The chemical problem at this site on uroporphyrinogen decarboxylase (URO-D) from Bacteroides faecichinchillae was to satisfy several kinds of surface at once: an exposed strand edge with free backbone donors and acceptors, a largely hydrophobic helix face, and a polar loop between them. The structures and outcomes described here all came from computation, and none was measured in an experiment.

Target sequence: MTLSTVTEKKVLYHTDGAVFPLIPGLIECGIDILNPIQHVCSGMDRVNLKLQYGNDLIFHGGVENQRTLPMGTVSEVIEETKKCLDTLGKDGGYICCSCHNVQAGTPVENILAMVDTVKSYTK

Starting sequence of the 70-residue minibinder: QRLRPFFRLQLYDDDSDSPFGPPIEDFSDEQLEAYAEIEEMLENGEDLEKIFRLAQKHFKSIQVHFFIYN

This is the structural model for those sequences.
């Protein structure tokens, strides 16, 4: 299945970095989905974002892919993916993927680790 | 209730960091053939390792999405 329209139509906004102070204004402007959720940036921790805005936003991204996916171990990728699911994914409202596109040359084993982690997740 | 993830694979012919893929019209003939093969492999439930290796051979980047609904 290649279509992403499984529910109602939504407004997705892509904005990199430490955007926490902008989020209330973005919500007021009518966005529904925030991407990419670079949680290593100042003020963007996954727990706080979900706690404050989980009822207002669907989160899209979150799995760290500047170091973890391309350079991490399989165990580090599993742990990173579980953290996203445990926080951003709690009670739904989350589109789990890497923050940015996965570049060619990323170890396939790490892509599989992320995918298998999501498929086996039971929370 | 247990949430069911939905899986979607997107293929890119550039270094885009956009969550939306490029128009398929921008793919080369080689990429169009690979795209069709990857779609068939996904539809047939073939091994994801084979799919990702084929995608990495023909495309500059990919994105894999799982939709986590309440």
């Amino acid at each position: 299945m290649t279509l992403s329209t499984v529910t109602e139509k939504k407004v997705l906004y892509h904005t990199d970095g430490a955007v926490f102070p902008l989020i209330p204004g973005l919500i007021e402007c009518g966005i529904d989905i925030l991407n990419p959720i670079q949680h290593v940036c100042s003020g963007m921790d996954r727990v706080n974002l979900k706690l404050q805005y989980g009822n207002d936003l669907i989160f899209h991204g979150g799995v760290e892919n500047q170091r973890t996916l391309p350079m991490g171990t399989v165990s580090e990728v599993i742990e990173e993916t579980k953290k996203c699911l445990d926080t951003l994914g709690k009670d739904g409202g989350y589109i789990c993927c890497s923050c940015h596109n996965v570049q060619a040359g990323t170890p396939v084993e790490n892509i599989l680790a992320m995918v298998d982690t999501v498929k086996s997740y039971t929370k | 209730q247990r949430l069911r993830p939905f899986f979607r694979l997107q293929l890119y012919d550039d270094d885009s960091d956009s969550p939306f893929g490029p128009p398929i019209e921008d793919f080369s003939d080689e990429q169009l053939e690979a795209y069709a093969e990857i779609e068939e492999m996904l539809e047939n439930g073939e091994d994801l390792e084979k799919i990702f290796r084929l995608a990495q051979k023909h495309f500059k980047s990919i994105q894999v999405h799982f939709f986590i609904y309440n």

In the starting model, the binder's second strand ran along the target, pairing its backbone with Gly93, Tyr94, Cys96, Val102 and Ala104. Its second helix laid Phe52 across the target's Val108, Ile111, Leu112 and Val115, while a binder loop reached the target's His100 and Asn101. Each round mutated the parent, meaning the best design up to that point.

In round 1, incorporating R2H/F7I/K60L was predicted to reduce affinity. Binder positions 2 and 7 had made little or no contact, but Lys60, in the second strand, had paired with the target's Ala104 backbone. Leucine lost that pairing, and several contacts with the target's Asn101 went too. Since leucine offers the same backbone groups, the strand may have shifted.

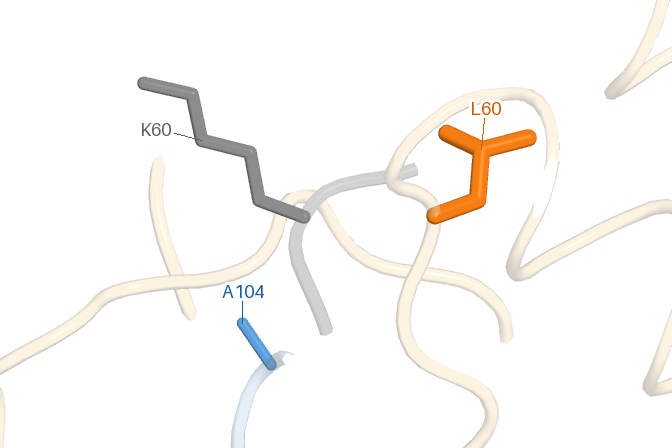
K60L near the target's Ala104, with the old side chain gray, the new one orange and target residues blue. Dashes in these pictures mark polar contacts in a single prediction; only those that persist from model to model count as bonds in the text.

The predicted affinity conferred by E49L/I68K in round 2 trailed that of the parent. Leu49, on the second helix, added a contact with the target's Val108. At the end of the second strand, however, Ile68 had nestled against the target's Leu85, Tyr94 and Cys96 and paired with the backbone of Gly93 and Tyr94, whereas lysine only skimmed the area. A charge in that hydrophobic niche was the likely cost.

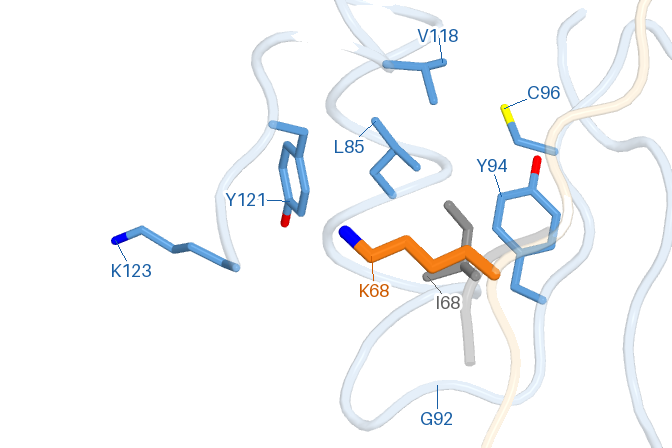
I68K with the target's Leu85, Tyr94, Cys96 and neighboring residues.

With Y12E/E39Q, in round 3, the binder was expected to bind less tightly. The binder's Tyr12 had rested against the target's Asn101; glutamate hydrogen-bonded to it instead, and the binder's Ser61 lost its own bond there. Position 39 stayed out of contact. The new bond perhaps repaid too little for desolvating a carboxylate and removing a ring.

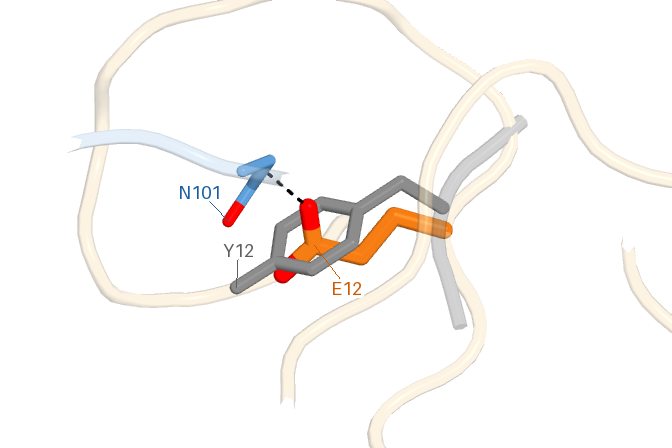
Y12E beside the target's Asn101.

Round 4 examined S61A/V64P/H65Q, and the computed result was a gain over the parent. All three lay in the second strand. Ala61 traded serine's hydrogen bond to the target's Asn101 for simple contact. Pro64 settled against the target's Met114 and Val115, where valine had hardly engaged, and Gln65 kept the bond to the target's His60 while also meeting Cys97. A snugger fit plausibly explained the gain, although no single mutation could be credited. This design became the parent.

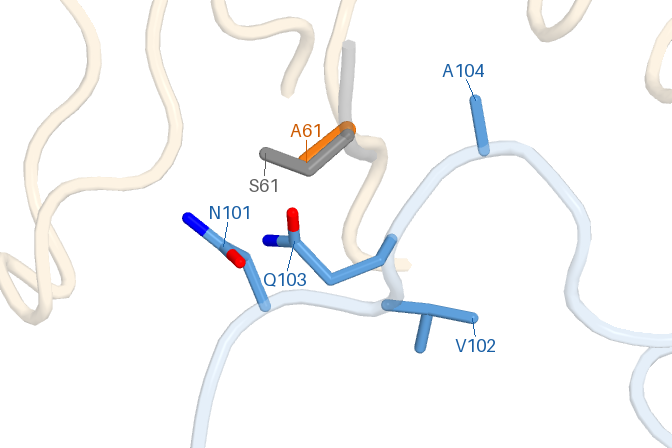
S61A alongside the target's Asn101, Val102, Gln103 and Ala104.

Incorporating I24P/I62F/F66L in round 5 lowered the predicted affinity. Position 24 lay outside the interface, and Phe62 reproduced isoleucine's contacts with the target's Val102 and Ile111. Leu66 still paired with the target's Cys96 and touched Val115 and Val118, but no longer reached Lys119. Those modest changes did not clearly explain the loss.

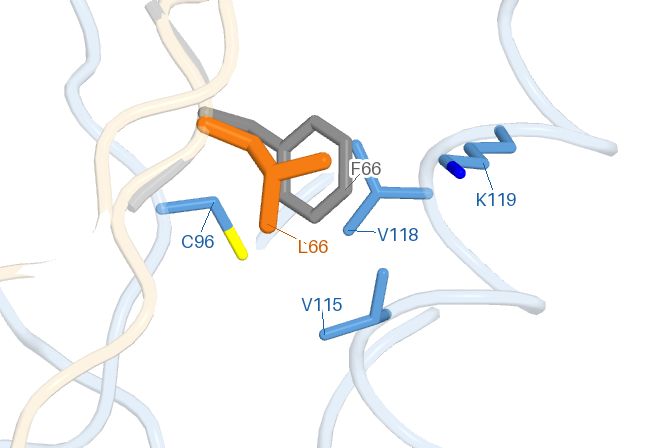
F66L with the target's Cys96, Val115, Val118 and Lys119.

For R2M/F20Y/F59L, in round 6, the modelled affinity fell far short of the parent's. Position 2 remained uninvolved, and Tyr20 added a hydrogen bond to the backbone of the target's Leu12. Phe59 had only brushed the target, yet in this variant the adjacent binder residues 60 to 62 lost contacts with the target's Ala104, Gln103 and Ile111. The ring may have braced the start of the strand.

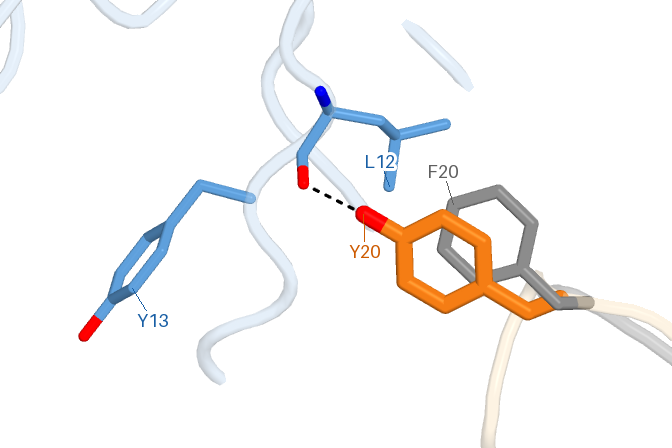
F20Y next to the target's Leu12 and Tyr13.

With R2L/P64D/I68D, in round 7, the binder was expected to bind much less tightly, and it could not be placed reliably on the target. Both Pro64 and Ile68 had faced hydrophobic target side chains. Burying carboxylates there would be expensive, a reasonable inference even without trustworthy contacts to inspect.

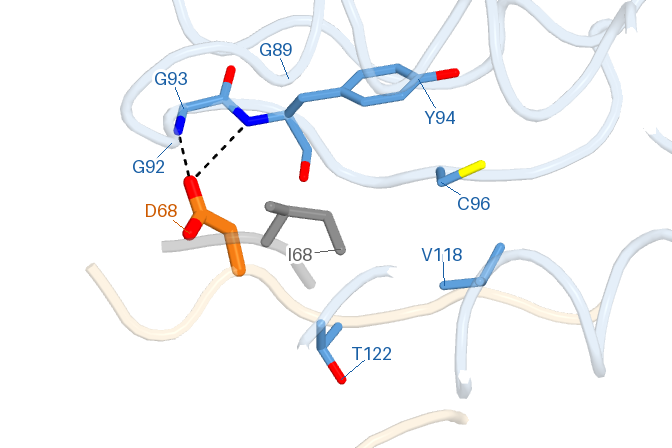
I68D with the target's Gly93, Tyr94, Cys96 and surrounding residues.

Round 8 tested P5A/E43R, and the prediction was an improvement on the parent. Ala5, in the first strand, touched the target's Thr122, which proline had not, and the binder's Leu3 came against the target's Asp91. Removing proline restored a backbone NH and may have let this strand settle. Position 43, in the first helix, made no lasting contact, though its charge reversal could have acted indirectly. Both mutations were carried forward.

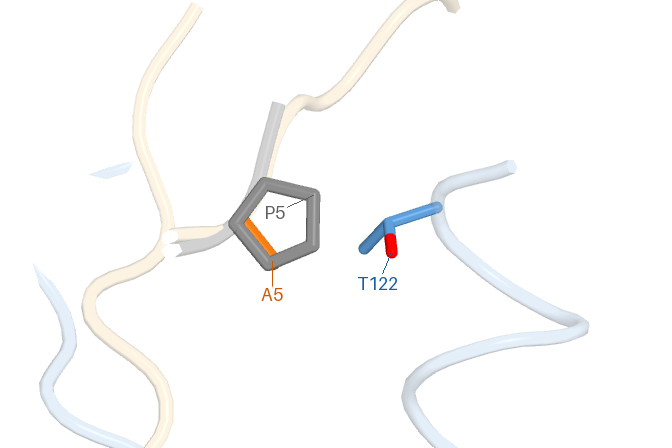
P5A beside the target's Thr122.

In round 9, incorporating L48E/E49V/F52M was predicted to weaken binding. On the second helix, the formerly peripheral position 48 gained a salt bridge to the target's Lys119 but also approached the like-charged Asp116. Val49 kept contact with the target's Leu112. Met52 reached the target's Val108 and Ile111 while giving up Leu112 and Val115, suggesting that a flexible chain covered this helix face less well than a ring.

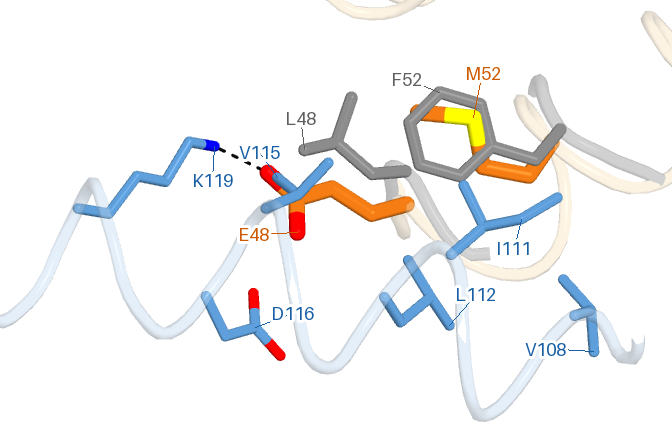
F52M and L48E with the target's Val108, Ile111, Leu112, Val115, Asp116 and Lys119.

The affinity computed for P19G/F20Y/F66R in round 10 was below the parent's. Pro19, in the binder's loop, had lain against the target's Leu12, His14 and Asn35, and glycine abandoned them all, although Tyr20 picked up His14 and Met1. Arg66 hydrogen-bonded to the backbone of the target's Val115 but lost Lys119. A floppier loop and a charge among the valines were both plausible liabilities.

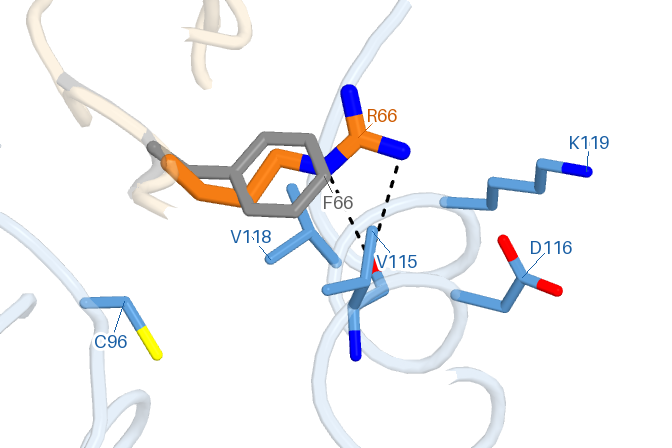
F66R with the target's Cys96, Val115, Val118 and Lys119.

With P64Y/F66M, in round 11, the binder was expected to bind about as tightly as the parent, which was retained. Tyr64 kept the target's Val115 but released Met114. Met66 took up Met114 and leaned on Cys96, while leaving Lys119. The two side chains seemed to share out the same hydrophobic patch differently.

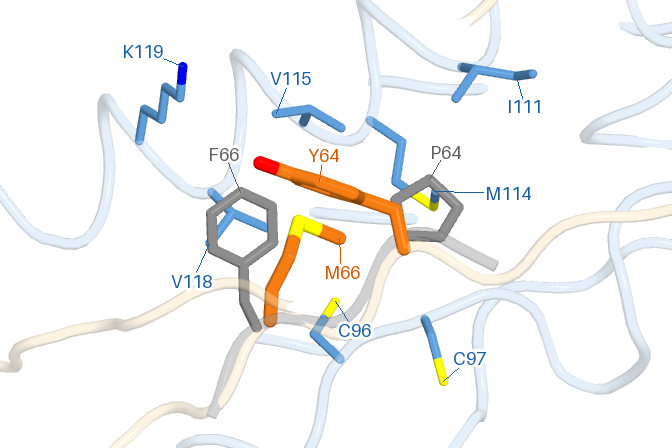
F66M and P64Y with the target's Cys96, Met114, Val115, Val118 and their neighbors.

Round 12 examined L3R/I68S, and the predicted result was a large loss. Arg3 only grazed the target's Asp91, where leucine had made steady contact. Ser68 lost both the hydrophobic contacts and the backbone pairing of isoleucine. Serine carries no charge, so this suggested that the niche also needed nonpolar bulk to hold the strand in place.

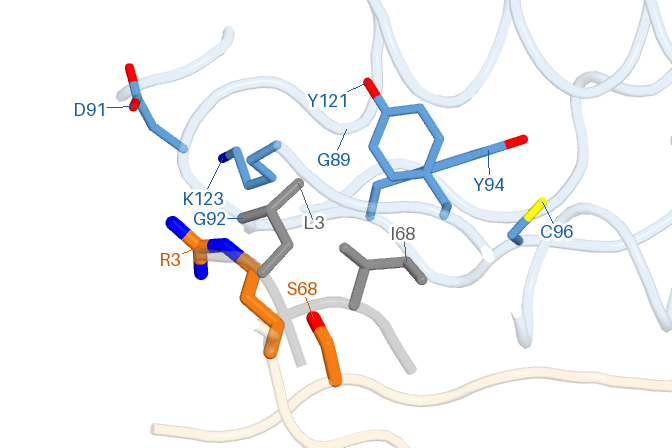
I68S and L3R near the target's Asp91, Tyr94 and Cys96.

Incorporating D15H/F67L in round 13 left the predicted affinity essentially unchanged, and the parent stood. Leu67 made only glancing contact with the target's Ile95, which phenylalanine had covered. His15 lost aspartate's faint loop contacts, and the binder's Ser16 and Asp17 let go of the target's Asn101 and His100. Asp17 also escaped the like-charged target Asp16, which may have offset those losses.

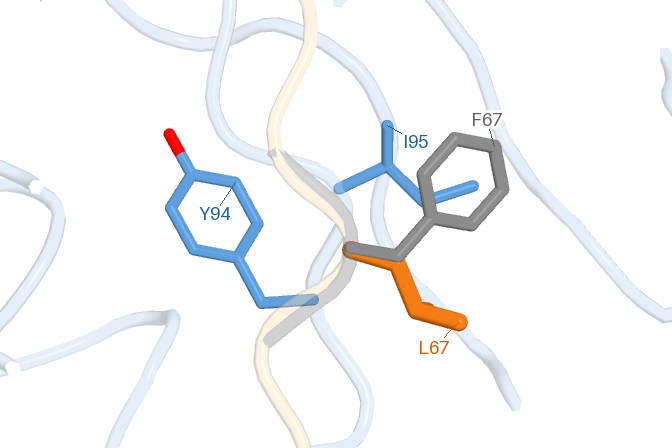
F67L beside the target's Tyr94 and Ile95.

The predicted affinity of S16D/F52Y/Q63L, in round 14, trailed the parent's. Binder positions 16 and 52 kept their contacts. Gln63, in the second strand, had hydrogen-bonded to both the side chain and backbone of the target's Ser98 and touched Asn101; leucine retained only the contact with Cys97. Leaving those polar groups unpartnered was the likeliest cause.

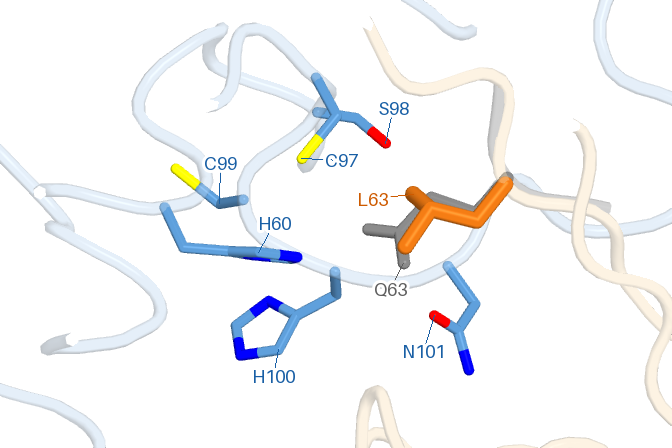
Q63L with the target's His60 and the stretch from Cys97 to Asn101.

With A5L/F52P/I62V, in round 15, far weaker binding was expected. Leu5 lost the target's Thr122, Pro52 no longer reached the target's Val115, and Val62 lost the backbone pairing with the target's Val102. Proline probably also distorted the second helix, so several parts of the interface suffered together.

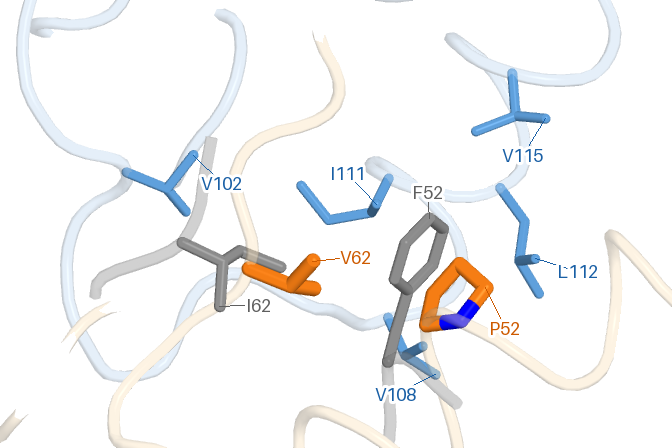
F52P and I62V with the target's Val102, Val108, Ile111, Leu112 and Val115.

Round 16 tested Y12E/Q65T, and the computed outcome was a steep drop from the parent. This time the binder's Glu12 made no lasting contact in place of tyrosine's with the target's Asn101. The shorter Thr65 still touched the target's Cys97 but lost the bond to His60. Y12E had now appeared in two unfavorable variants, which pointed toward keeping the ring, though it was never tested alone.

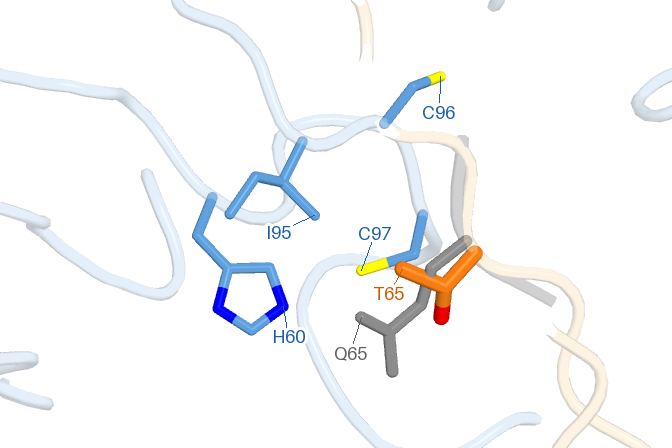
Q65T with the target's His60, Ile95, Cys96 and Cys97.

Incorporating S16H/F66Y in round 17 was predicted to make little difference, so the parent was kept. His16 preserved the hydrogen bond to the target's Asn101, as suits a bond made through the backbone. Tyr66 held the target's Cys96, Val115 and Val118 while losing Lys119, so that last contact appeared dispensable.

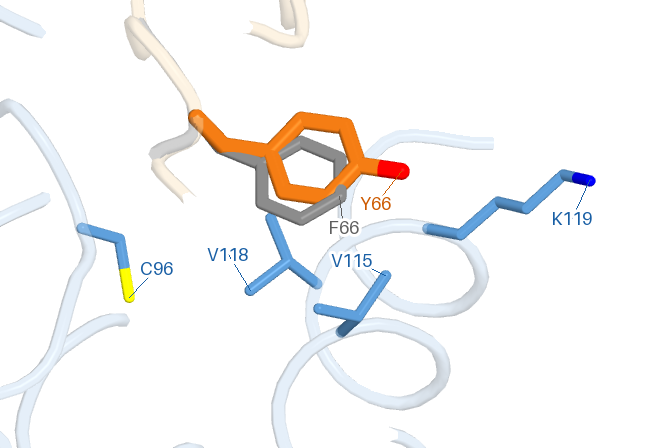
F66Y with the target's Cys96, Val115, Val118 and Lys119.

The modelled affinity conferred by L3K/P64V in round 18 fell below the parent's. Lys3 touched the target's Tyr121 and Thr122 as well as Asp91, but formed no salt bridge. Val64, the starting residue, kept the target's Met114 and lost Val115. Both proline and tyrosine had reached Val115, hinting that covering it mattered, though the lysine could equally have been responsible.

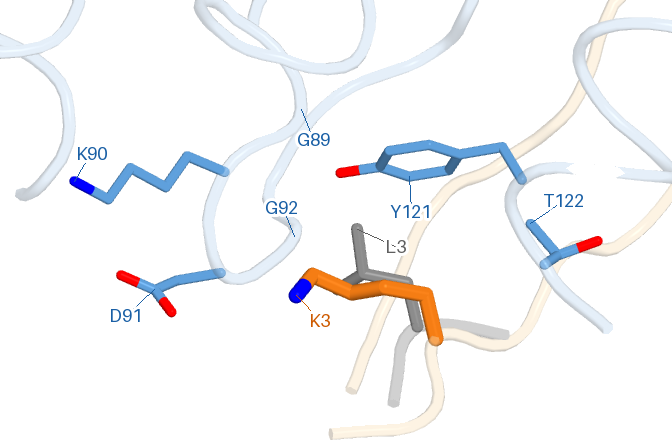
L3K near the target's Asp91, Tyr121 and Thr122.

With D15G/G21P, in round 19, the binder was expected to bind more tightly. Gly15 made a backbone hydrogen bond to the target's Gln103, which aspartate had merely brushed, and the binder's Asp17 moved clear of the target's Asp16. Pro21 made no steady contact but may have stiffened the loop, while glycine allowed a closer approach. The binder's Gln65 lost its bond to the target's His60, so that bond was evidently not essential. Both mutations were kept.

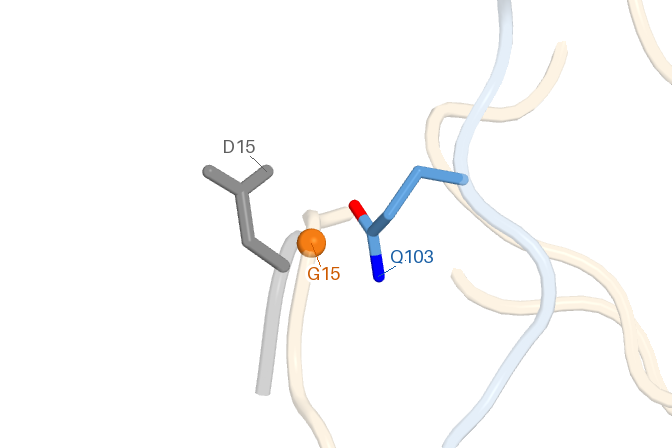
D15G beside the target's Gln103.

That design was the best overall. It carried P5A/D15G/G21P/E43R/S61A/V64P/H65Q, had a confidently modelled interface, and was predicted to bind far better than the starting design.

Final sequence: QRLRAFFRLQLYDDGSDSPFPPPIEDFSDEQLEAYAEIEEMLRNGEDLEKIFRLAQKHFKAIQPQFFIYN

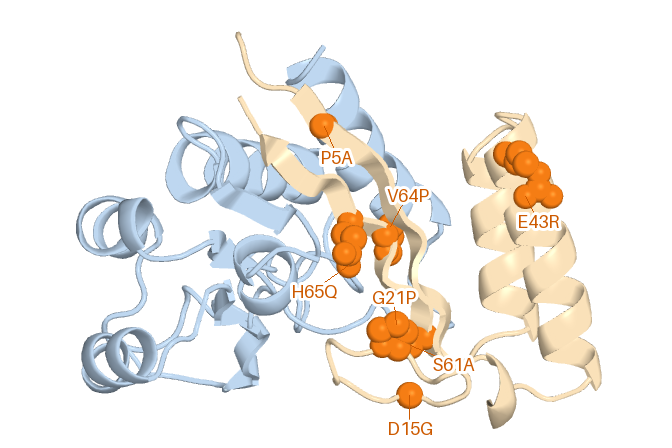
The final complex, with the target pale blue, the binder pale orange and side chains that differ from the start as orange spheres.

Taken together, the predictions favored a binder whose second strand stayed paired with the target's backbone, through positions 60, 62, 66 and 68. They favored a bulky aliphatic residue such as Ile68 against the target's Leu85, Tyr94 and Cys96, and large, uncharged side chains at binder positions 52 and 66 over the target helix around Val115, supported by Pro64. On the polar side they favored the binder's Gln63 bonding to the target's Ser98, Tyr12 resting on the target's Asn101, and a loop that offered backbone hydrogen bonds from Gly15 and Ser16 while seating Pro19 against the target's Leu12 and His14. Binder position 16 seemed tolerant of side-chain changes, as did 67 of leucine. With the caveat that mutations always came in groups, the predictions disfavored charges at 64, 66 or 68, a small polar residue at 68, proline at 52 in the helix, and the loss of Phe59 beside the pairing strand.